Engineer: The target is an HNH nuclease domain-containing protein from Actinomycetes: MISGPLRRALELRDKGCAFPGCDRPPRWCHGHHIVSWADGGPTTLDNSVMLCGYHHRLIHRGHWTVRIAVDGMPEFIPPAYVDLERRPRRNTYHHRE

The starting antibody Fv is: VH: EVKLLESGGGLVQPGGSLKLSCAASGFTSESSYMNWVRQAPGKGLEWIGEIDTESGYINYTPSLKDKFIISRDNAKNTLYLQMIKVRSEDTALYYCVREGGKGDEDISWGQGTLVTVSA VL: QAVVTQESALTTSPGETVTLTCRSSTGFTPNIYPDNWVQEKPDHLFTGLIGGISDRIPGVPARFSGSLIGDKAALTITGAQTEDEAIYFCALRSYNGVVFGGGTKLTVL

Computed backbone of the complex, before any changes:
Amino acid sequence: MISGPLRRALELRDKGCAFPGCDRPPRWCHGHHIVSWADGGPTTLDNSVMLCGYHHRLIHRGHWTVRIAVDGMPEFIPPAYVDLERRPRRNTYHHRE
Amino acid sequence: EVKLLESGGGLVQPGGSLKLSCAASGFTSESSYMNWVRQAPGKGLEWIGEIDTESGYINYTPSLKDKFIISRDNAKNTLYLQMIKVRSEDTALYYCVREGGKGDEDISWGQGTLVTVSA
Amino acid sequence: QAVVTQESALTTSPGETVTLTCRSSTGFTPNIYPDNWVQEKPDHLFTGLIGGISDRIPGVPARFSGSLIGDKAALTITGAQTEDEAIYFCALRSYNGVVFGGGTKLTVL
């Protein structure tokens, strides 16, 4: 469970659901481990992303890949059935500038 | 072992109301999605709505959102479905369904509770 | 709203491999994607089989598998057994909720 200072850092970085195009505010979102805690993933900002319940399930069930890019921002890589070139995508709703 | 026990079904007159319950146990994760699904006689499955037990977000099938209210008692781990101004078309078996949250791949169904809407 | 289409009925024999399919009229997108497969047996006994595209629910026999085949979600039973005779529903998730297919009646003769 992601809480406390890390949760606040996620809220400041992601400002809501990080999935591209999503407008869900932080109160409807979970902190998600990119590498799961069970697989040894650390509970850190560079291994965490904010996702609403819909997109959290889409990532897992729909075989999306999420990563933190070199600039520190979340990127989402679609599966081939969505985009054959698997071009990385970012949320621009919460970061309009 | 996940256990889901629905209750509160029975005979109700058109225009009446009824509150269904689902007592849930047998899972260690506090993160779940709890769902109501119904099946009318001789029909397929219709999803009514869900509650995200971590965030509290509730989502409904849009055409049904004015007919049903989903709620949850966190302390008792009990899911509720309030039925409002029932019609004969609401006659069905009503099922509680648990989807596991983070790190939990389970999908468990209860045995259902029968609601019969008859004049 | 997307239409979810499944075969109405399929027949197989014990030991055979059978594949059930599920498609969306809009295709699969971030706005509608495979959510799960569920089995209905008499009398209205529902058992979750597959979560998402391919995640077998704990306790489900290994002969059940999920996949994508082209633009369809697929449930494959490798080595069907007589007790697999049932109705199988797929569910797709959209932003506004879950939509079930009409179900496939599988007969095992």

Analyst: All the structures and binding effects here are predictions, not measurements.

Engineer: With each chain numbered sequentially, H: and L: for heavy and light, and target residues unprefixed, what does L:P30A + L:Y95W do?

Analyst: L:P30 rests against F19, W64 and V82, with a backbone hydrogen bond to Y54. L:Y95 touches Y54 and hydrogen-bonds to R24. The modelled interaction gets stronger, and this becomes the parent sequence. Alanine gives up only V82, while tryptophan loses the hydrogen bond but lies against R24, Y54 and H55. Its broader ring may help, though the replacements' effects can't be separated.

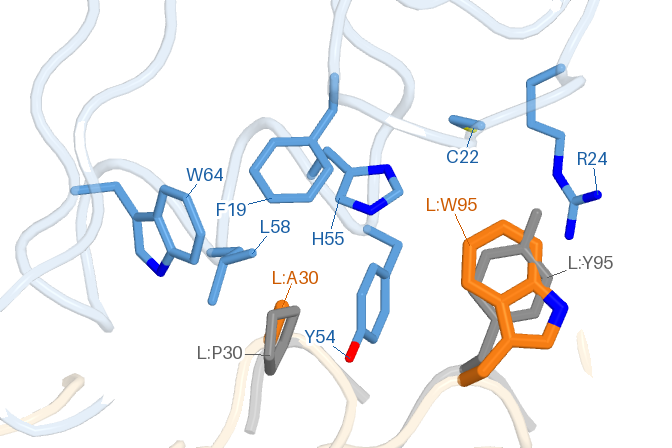
L:P30A + L:Y95W near F19, R24, Y54, H55 and W64, with old side chains gray, new ones orange and target residues blue. Throughout, dashed lines are the polar contacts of just the one model drawn; some don't hold up in repeat predictions, and the text doesn't count them.

Engineer: What about H:E99Q + L:I53V?

Analyst: H:E99 forms salt bridges with R57 and R61. L:I53 sits against G62 and H63 and bonds backbone to backbone with R61. This step makes the modelled interaction much weaker. Glutamine only grazes R57, and valine H63. Lost charge pairing and a shorter side chain probably both cost something.

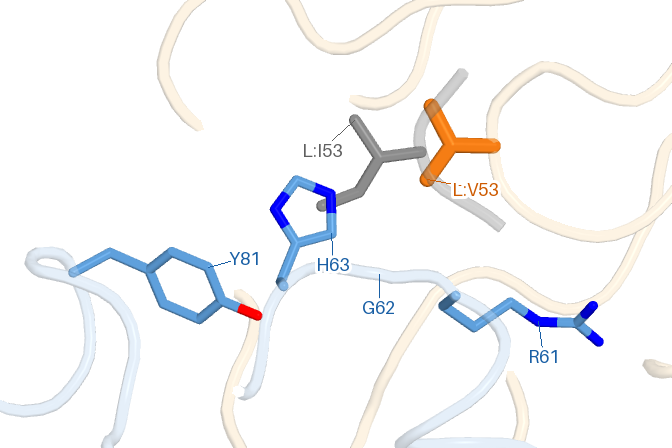
L:I53V beside R61, G62, H63 and Y81.

Engineer: And H:Y33E + L:W95K?

Analyst: H:Y33 hydrogen-bonds to H30 and covers G53 and R57, while L:W95 meets R24, Y54 and H55. The modelled interaction weakens sharply. Glutamate gains a salt bridge with R57, but lysine keeps only Y54, and the H30 hydrogen bonds disappear. A charge pair seems poor compensation for two aromatic rings.

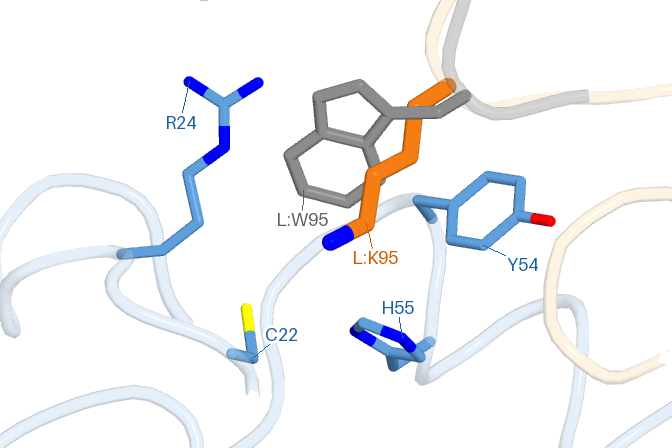
L:W95K near C22, R24, Y54 and H55.

Engineer: How does L:Y33I + L:I53G fare?

Analyst: L:Y33 nestles among Y54, R57, L58 and R61, hydrogen-bonding to the backbones of Y54 and L58. L:I53 holds the stretch from R61 to H63. The modelled interaction is far weaker, and no reliable arrangement of the complex emerges. Removing the ring, its hydroxyl and the L:I53 side chain plausibly strips away too much support.

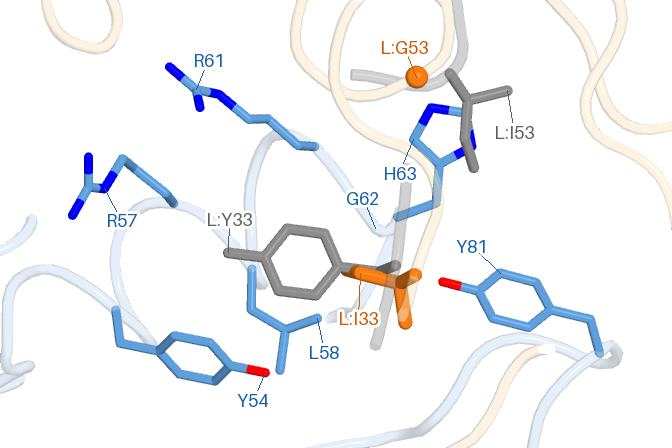
L:Y33I + L:I53G laid onto the parent's pose, near Y54, R57, L58, R61 and H63.

Engineer: What happens with H:Y33L + L:R93K?

Analyst: H:Y33 contacts H30, G53 and R57. L:R93 leans on Y54, close to the similarly charged R57 and R61. A much weaker modelled interaction results. Leucine retains R57 and lysine Y54, but the hydrogen bonds from L:Y33 to Y54 and L:I53 to R61 go. The disturbance appears to spread beyond the replaced residues.

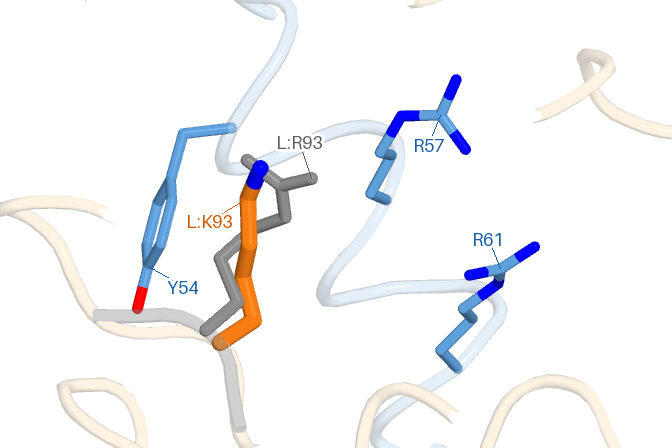
L:R93K beside Y54, R57 and R61.

Engineer: And L:G52N + L:I53N?

Analyst: L:G52 just brushes R61, next to where L:I53 meets R61, G62 and H63. The modelled interaction gets far weaker, with no dependable pose to read contacts from. Polar side chains may fit badly where a tiny residue and a hydrophobic one belong in the parent sequence.

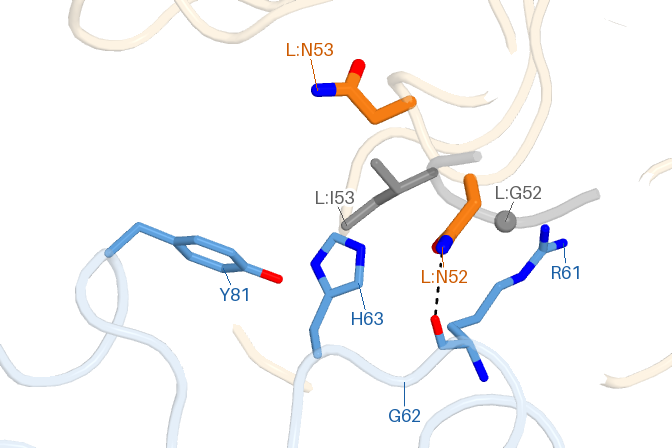
L:G52N + L:I53N near R61, G62, H63 and Y81.

Engineer: What comes of H:E50D + L:F28W?

Analyst: H:E50 makes a salt bridge with R57, and L:F28 lies against Y81. The modelled interaction is essentially unchanged, so the parent sequence stays. Both new residues keep those partners, and H:E105 takes over the R61 salt bridge from H:E99. Preserving the acid and the aromatic character likely explains the tolerance.

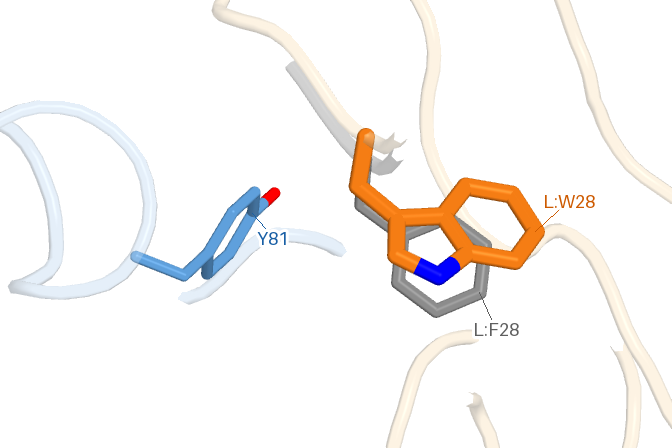
L:F28W beside Y81.

Engineer: How about L:N31F + L:I53T?

Analyst: L:N31 has a backbone hydrogen bond to Y54, and L:I53 spans R61 to H63. Here the modelled interaction weakens greatly. Phenylalanine preserves the Y54 bond, whereas threonine hardly reaches H63. That points toward L:I53T, without isolating it.

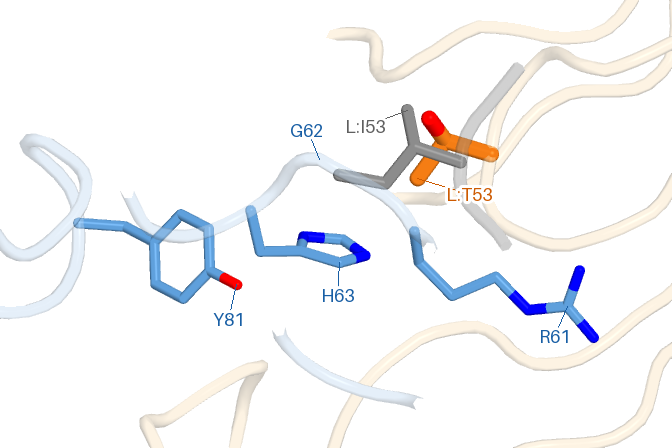
L:I53T near R61, G62, H63 and Y81.

Engineer: And H:Y57F + H:K102D?

Analyst: H:Y57 lies against R24 and W28, hydrogen-bonding to R24, and H:K102 bonds to the target's H33. The modelled interaction holds about level, and neither replacement is kept. Phenylalanine still covers R24 and W28, while aspartate touches H56 instead of H33. The tyrosine hydroxyl looks dispensable here.

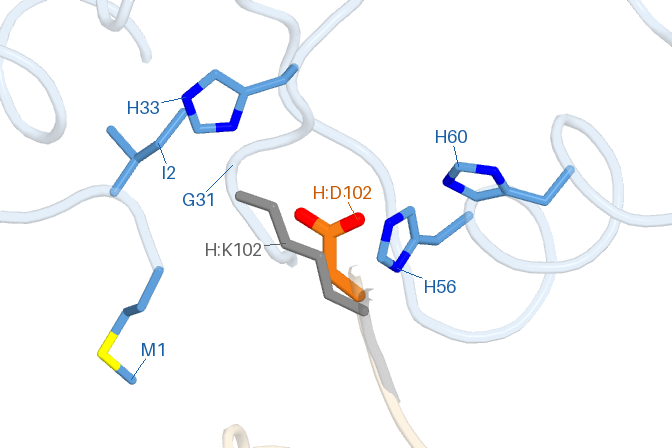
H:K102D near the target's G31, H33, H56 and H60.

Engineer: What does H:Y33P + H:Y57R do?

Analyst: The first tyrosine meets H30, G53 and R57, the second R24 and W28. Replacing them leaves the modelled interaction much weaker. Proline scarcely contacts R57, arginine keeps only W28, and the bonds from H:E99 and L:I53 to R61 are lost. Proline may distort the loop, and arginine may be unwelcome near R24.

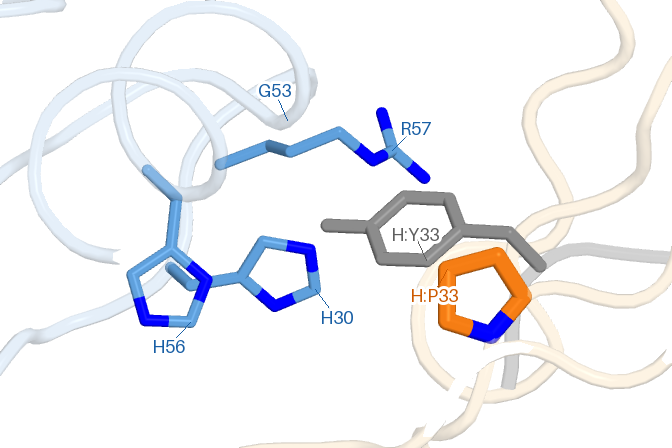
H:Y33P beside H30, G53, H56 and R57.

Engineer: What about L:I32V + L:G52L?

Analyst: The old residues make only glancing contact, L:I32 with Y54 and L:G52 with R61. The modelled interaction becomes far weaker. Valine remains marginal, and leucine now presses on R61 and H63, but H:Y33 and H:D52 lose their H30 hydrogen bonds. The added bulk may spoil the fit elsewhere, so a new contact isn't necessarily a gain.

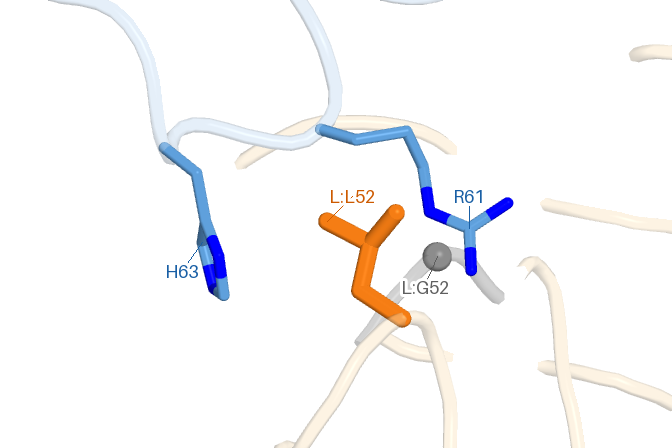
L:G52L beside R61 and H63.

Engineer: And H:Y33L + L:G52L together?

Analyst: H:Y33 engages H30, G53 and R57, while L:G52 skims R61. The modelled interaction is again much weaker, and the binder's placement is too uncertain for contacts to explain why. Both replacements appear in earlier unfavorable pairs, so either could be responsible.

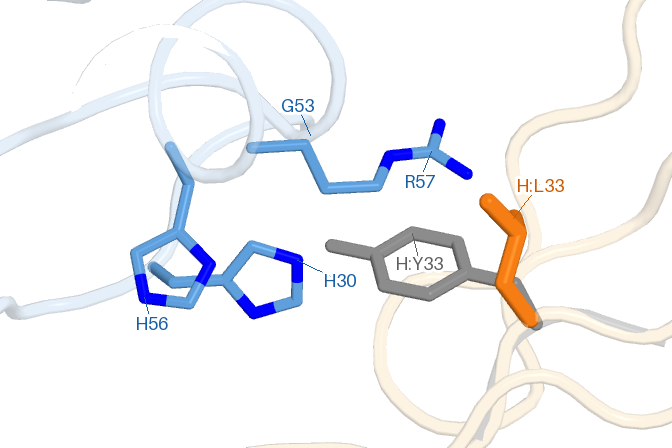
H:Y33L laid onto the parent's pose, near H30, G53, H56 and R57.

Engineer: How does H:S55E + L:S94A turn out?

Analyst: H:S55 sits against W28, and L:S94 lightly touches Y54. This pair greatly weakens the modelled interaction and yields no trustworthy pose. A larger, charged residue might fit poorly by W28, but these modest contacts don't account for so large a loss.

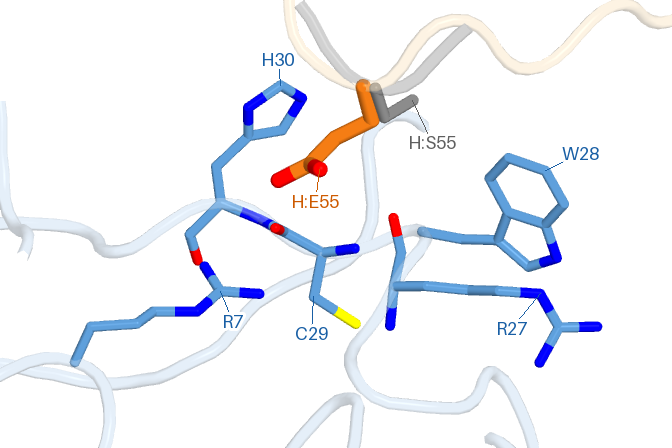
H:S55E laid onto the parent's pose, near R27, W28 and H30.

Engineer: And H:Y57K + L:S94T?

Analyst: H:Y57 contacts R24 and W28, with L:S94 at the edge of Y54. There is little change in the modelled interaction, and the parent sequence stands. Lysine keeps W28 despite bringing positive charge near R24, and threonine still grazes Y54. This suggests that H:57 needn't be aromatic.

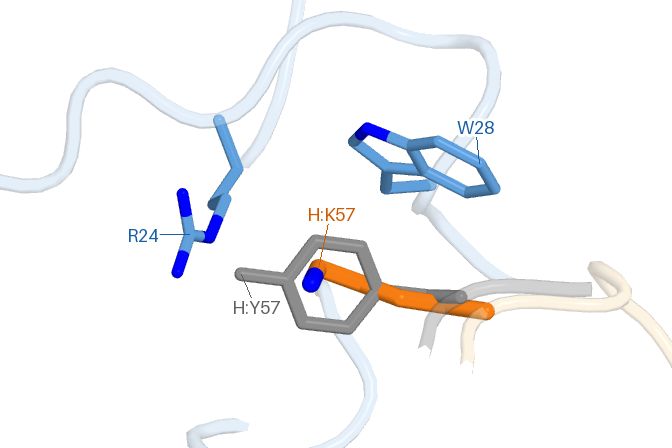
H:Y57K beside R24 and W28.

Engineer: What follows from H:D52N + L:R93P?

Analyst: H:D52 hydrogen-bonds to H30, and L:R93 rests on Y54. The modelled interaction gets much weaker. The binder shifts: proline still meets Y54, but asparagine only brushes H56 and H60, and H:Y33 and H:E54 also lose their H30 bonds. Either the missing charge or the constrained backbone could unsettle that network.

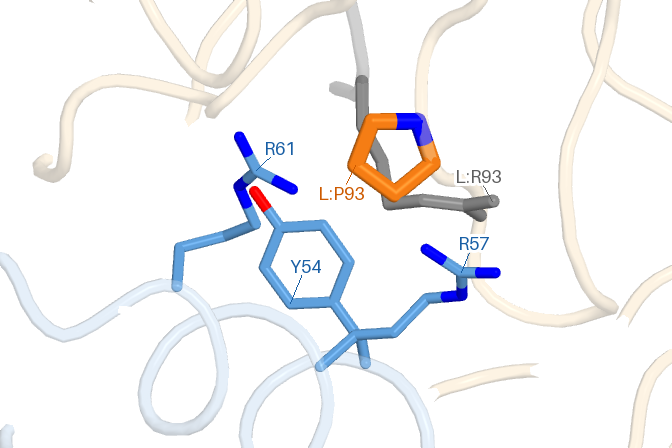
L:R93P near Y54, R57 and R61.

Engineer: What about L:I53L + L:R93Y?

Analyst: L:I53 lies along R61 to H63, and L:R93 touches Y54 near R57 and R61. The modelled interaction comes out weaker. Leucine makes a backbone hydrogen bond to H63 and tyrosine covers Y54 and R57, but the pose moves, and H:Y33 and H:D52 lose their H30 bonds. Any relief of charge repulsion seems outweighed by the altered fit.

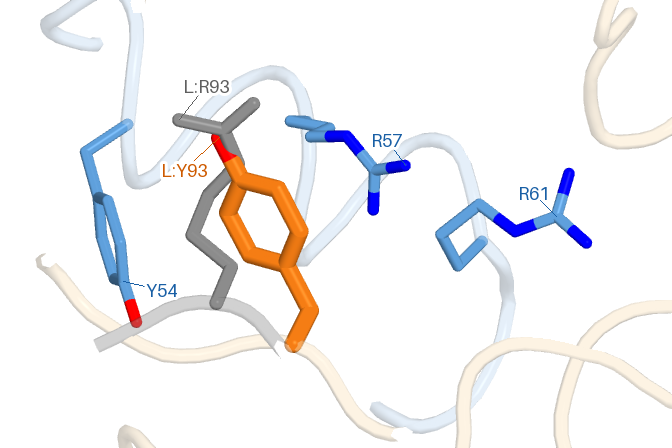
L:R93Y beside Y54, R57 and R61.

Engineer: And H:E50D + L:D35Y?

Analyst: These acids form salt bridges, H:E50 with R57 and L:D35 with R61. The modelled interaction weakens severely. Both bridges vanish: aspartate has no stable partner, and tyrosine offers R61 a backbone hydrogen bond. Since H:E50D is tolerated alongside L:F28W, L:D35Y is the likelier cause.

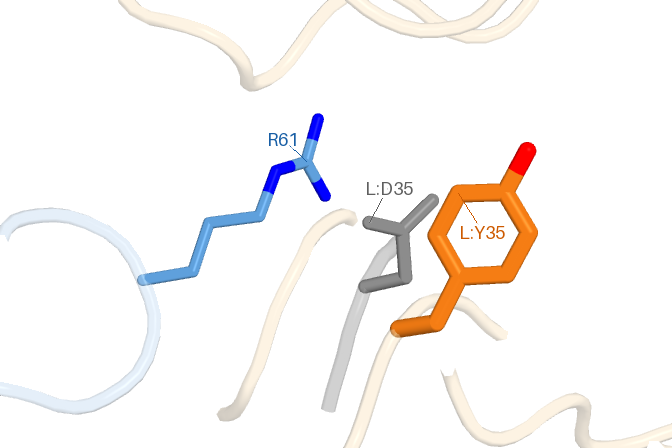
L:D35Y beside R61.

Engineer: How does H:K102D + L:A30E fare?

Analyst: H:K102 bonds to the target's H33. L:A30 touches F19 and W64, with a backbone hydrogen bond to Y54. The modelled interaction gets stronger, making this the parent sequence. Glutamate keeps alanine's contacts and adds a salt bridge with R89. Aspartate hydrogen-bonds to H56, as does H:Y33, and L:S54 bonds to H63. Acids plausibly suit this surface rich in arginine and histidine. H:K102D makes little difference alongside H:Y57F, which hints that the R89 bridge matters, but no step isolates it.

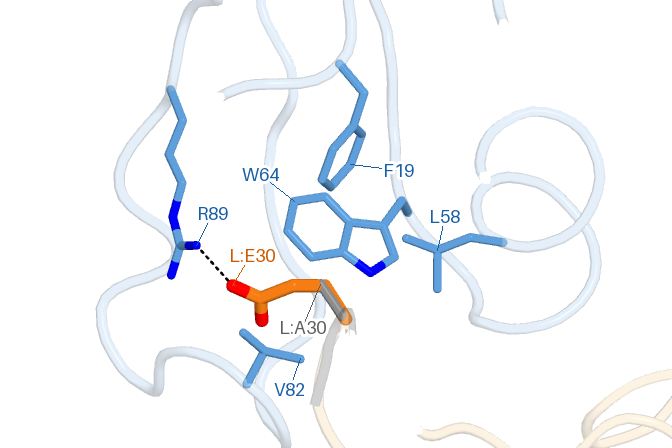
L:A30E near F19, L58, W64, V82 and R89.

Engineer: Which design is best overall?

Analyst: The one carrying H:K102D + L:P30E + L:Y95W relative to the start. Its modelled interaction is stronger than the starting design's, and its interface is confidently predicted: VH: EVKLLESGGGLVQPGGSLKLSCAASGFTSESSYMNWVRQAPGKGLEWIGEIDTESGYINYTPSLKDKFIISRDNAKNTLYLQMIKVRSEDTALYYCVREGGDGDEDISWGQGTLVTVSA VL: QAVVTQESALTTSPGETVTLTCRSSTGFTENIYPDNWVQEKPDHLFTGLIGGISDRIPGVPARFSGSLIGDKAALTITGAQTEDEAIYFCALRSWNGVVFGGGTKLTVL

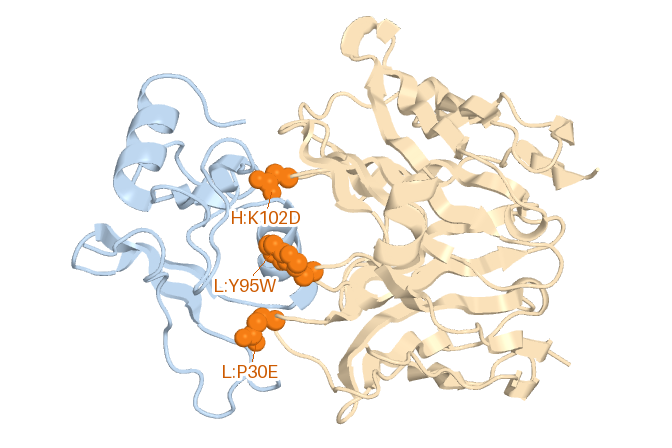
The whole final complex, with the target pale blue, the binder pale orange and side chains that differ from the start as orange spheres.

Engineer: So what does this target want from a binder?

Analyst: The predictions favor acids facing its arginines: H:E50 and H:E99 at R57, H:E99 and L:D35 at R61, and L:E30 at R89. They also favor hydrogen-bond partners for its histidines, with H:D52 and H:E54 at H30 and H:D102 at H56. Aromatic rings at H:33, L:33 and L:95 cover the helix around Y54 and R57, while L:I53 fits against R61 to H63 beside the tiny L:G52. There appears to be more freedom at H:57, and room for another aromatic at L:28.

Because the replacements come in pairs, blame for any single one is inferred. Still, the predictions argue against removing those three rings, neutralizing the central acids, enlarging L:G52, or exchanging L:I53 or L:R93, even for similar residues.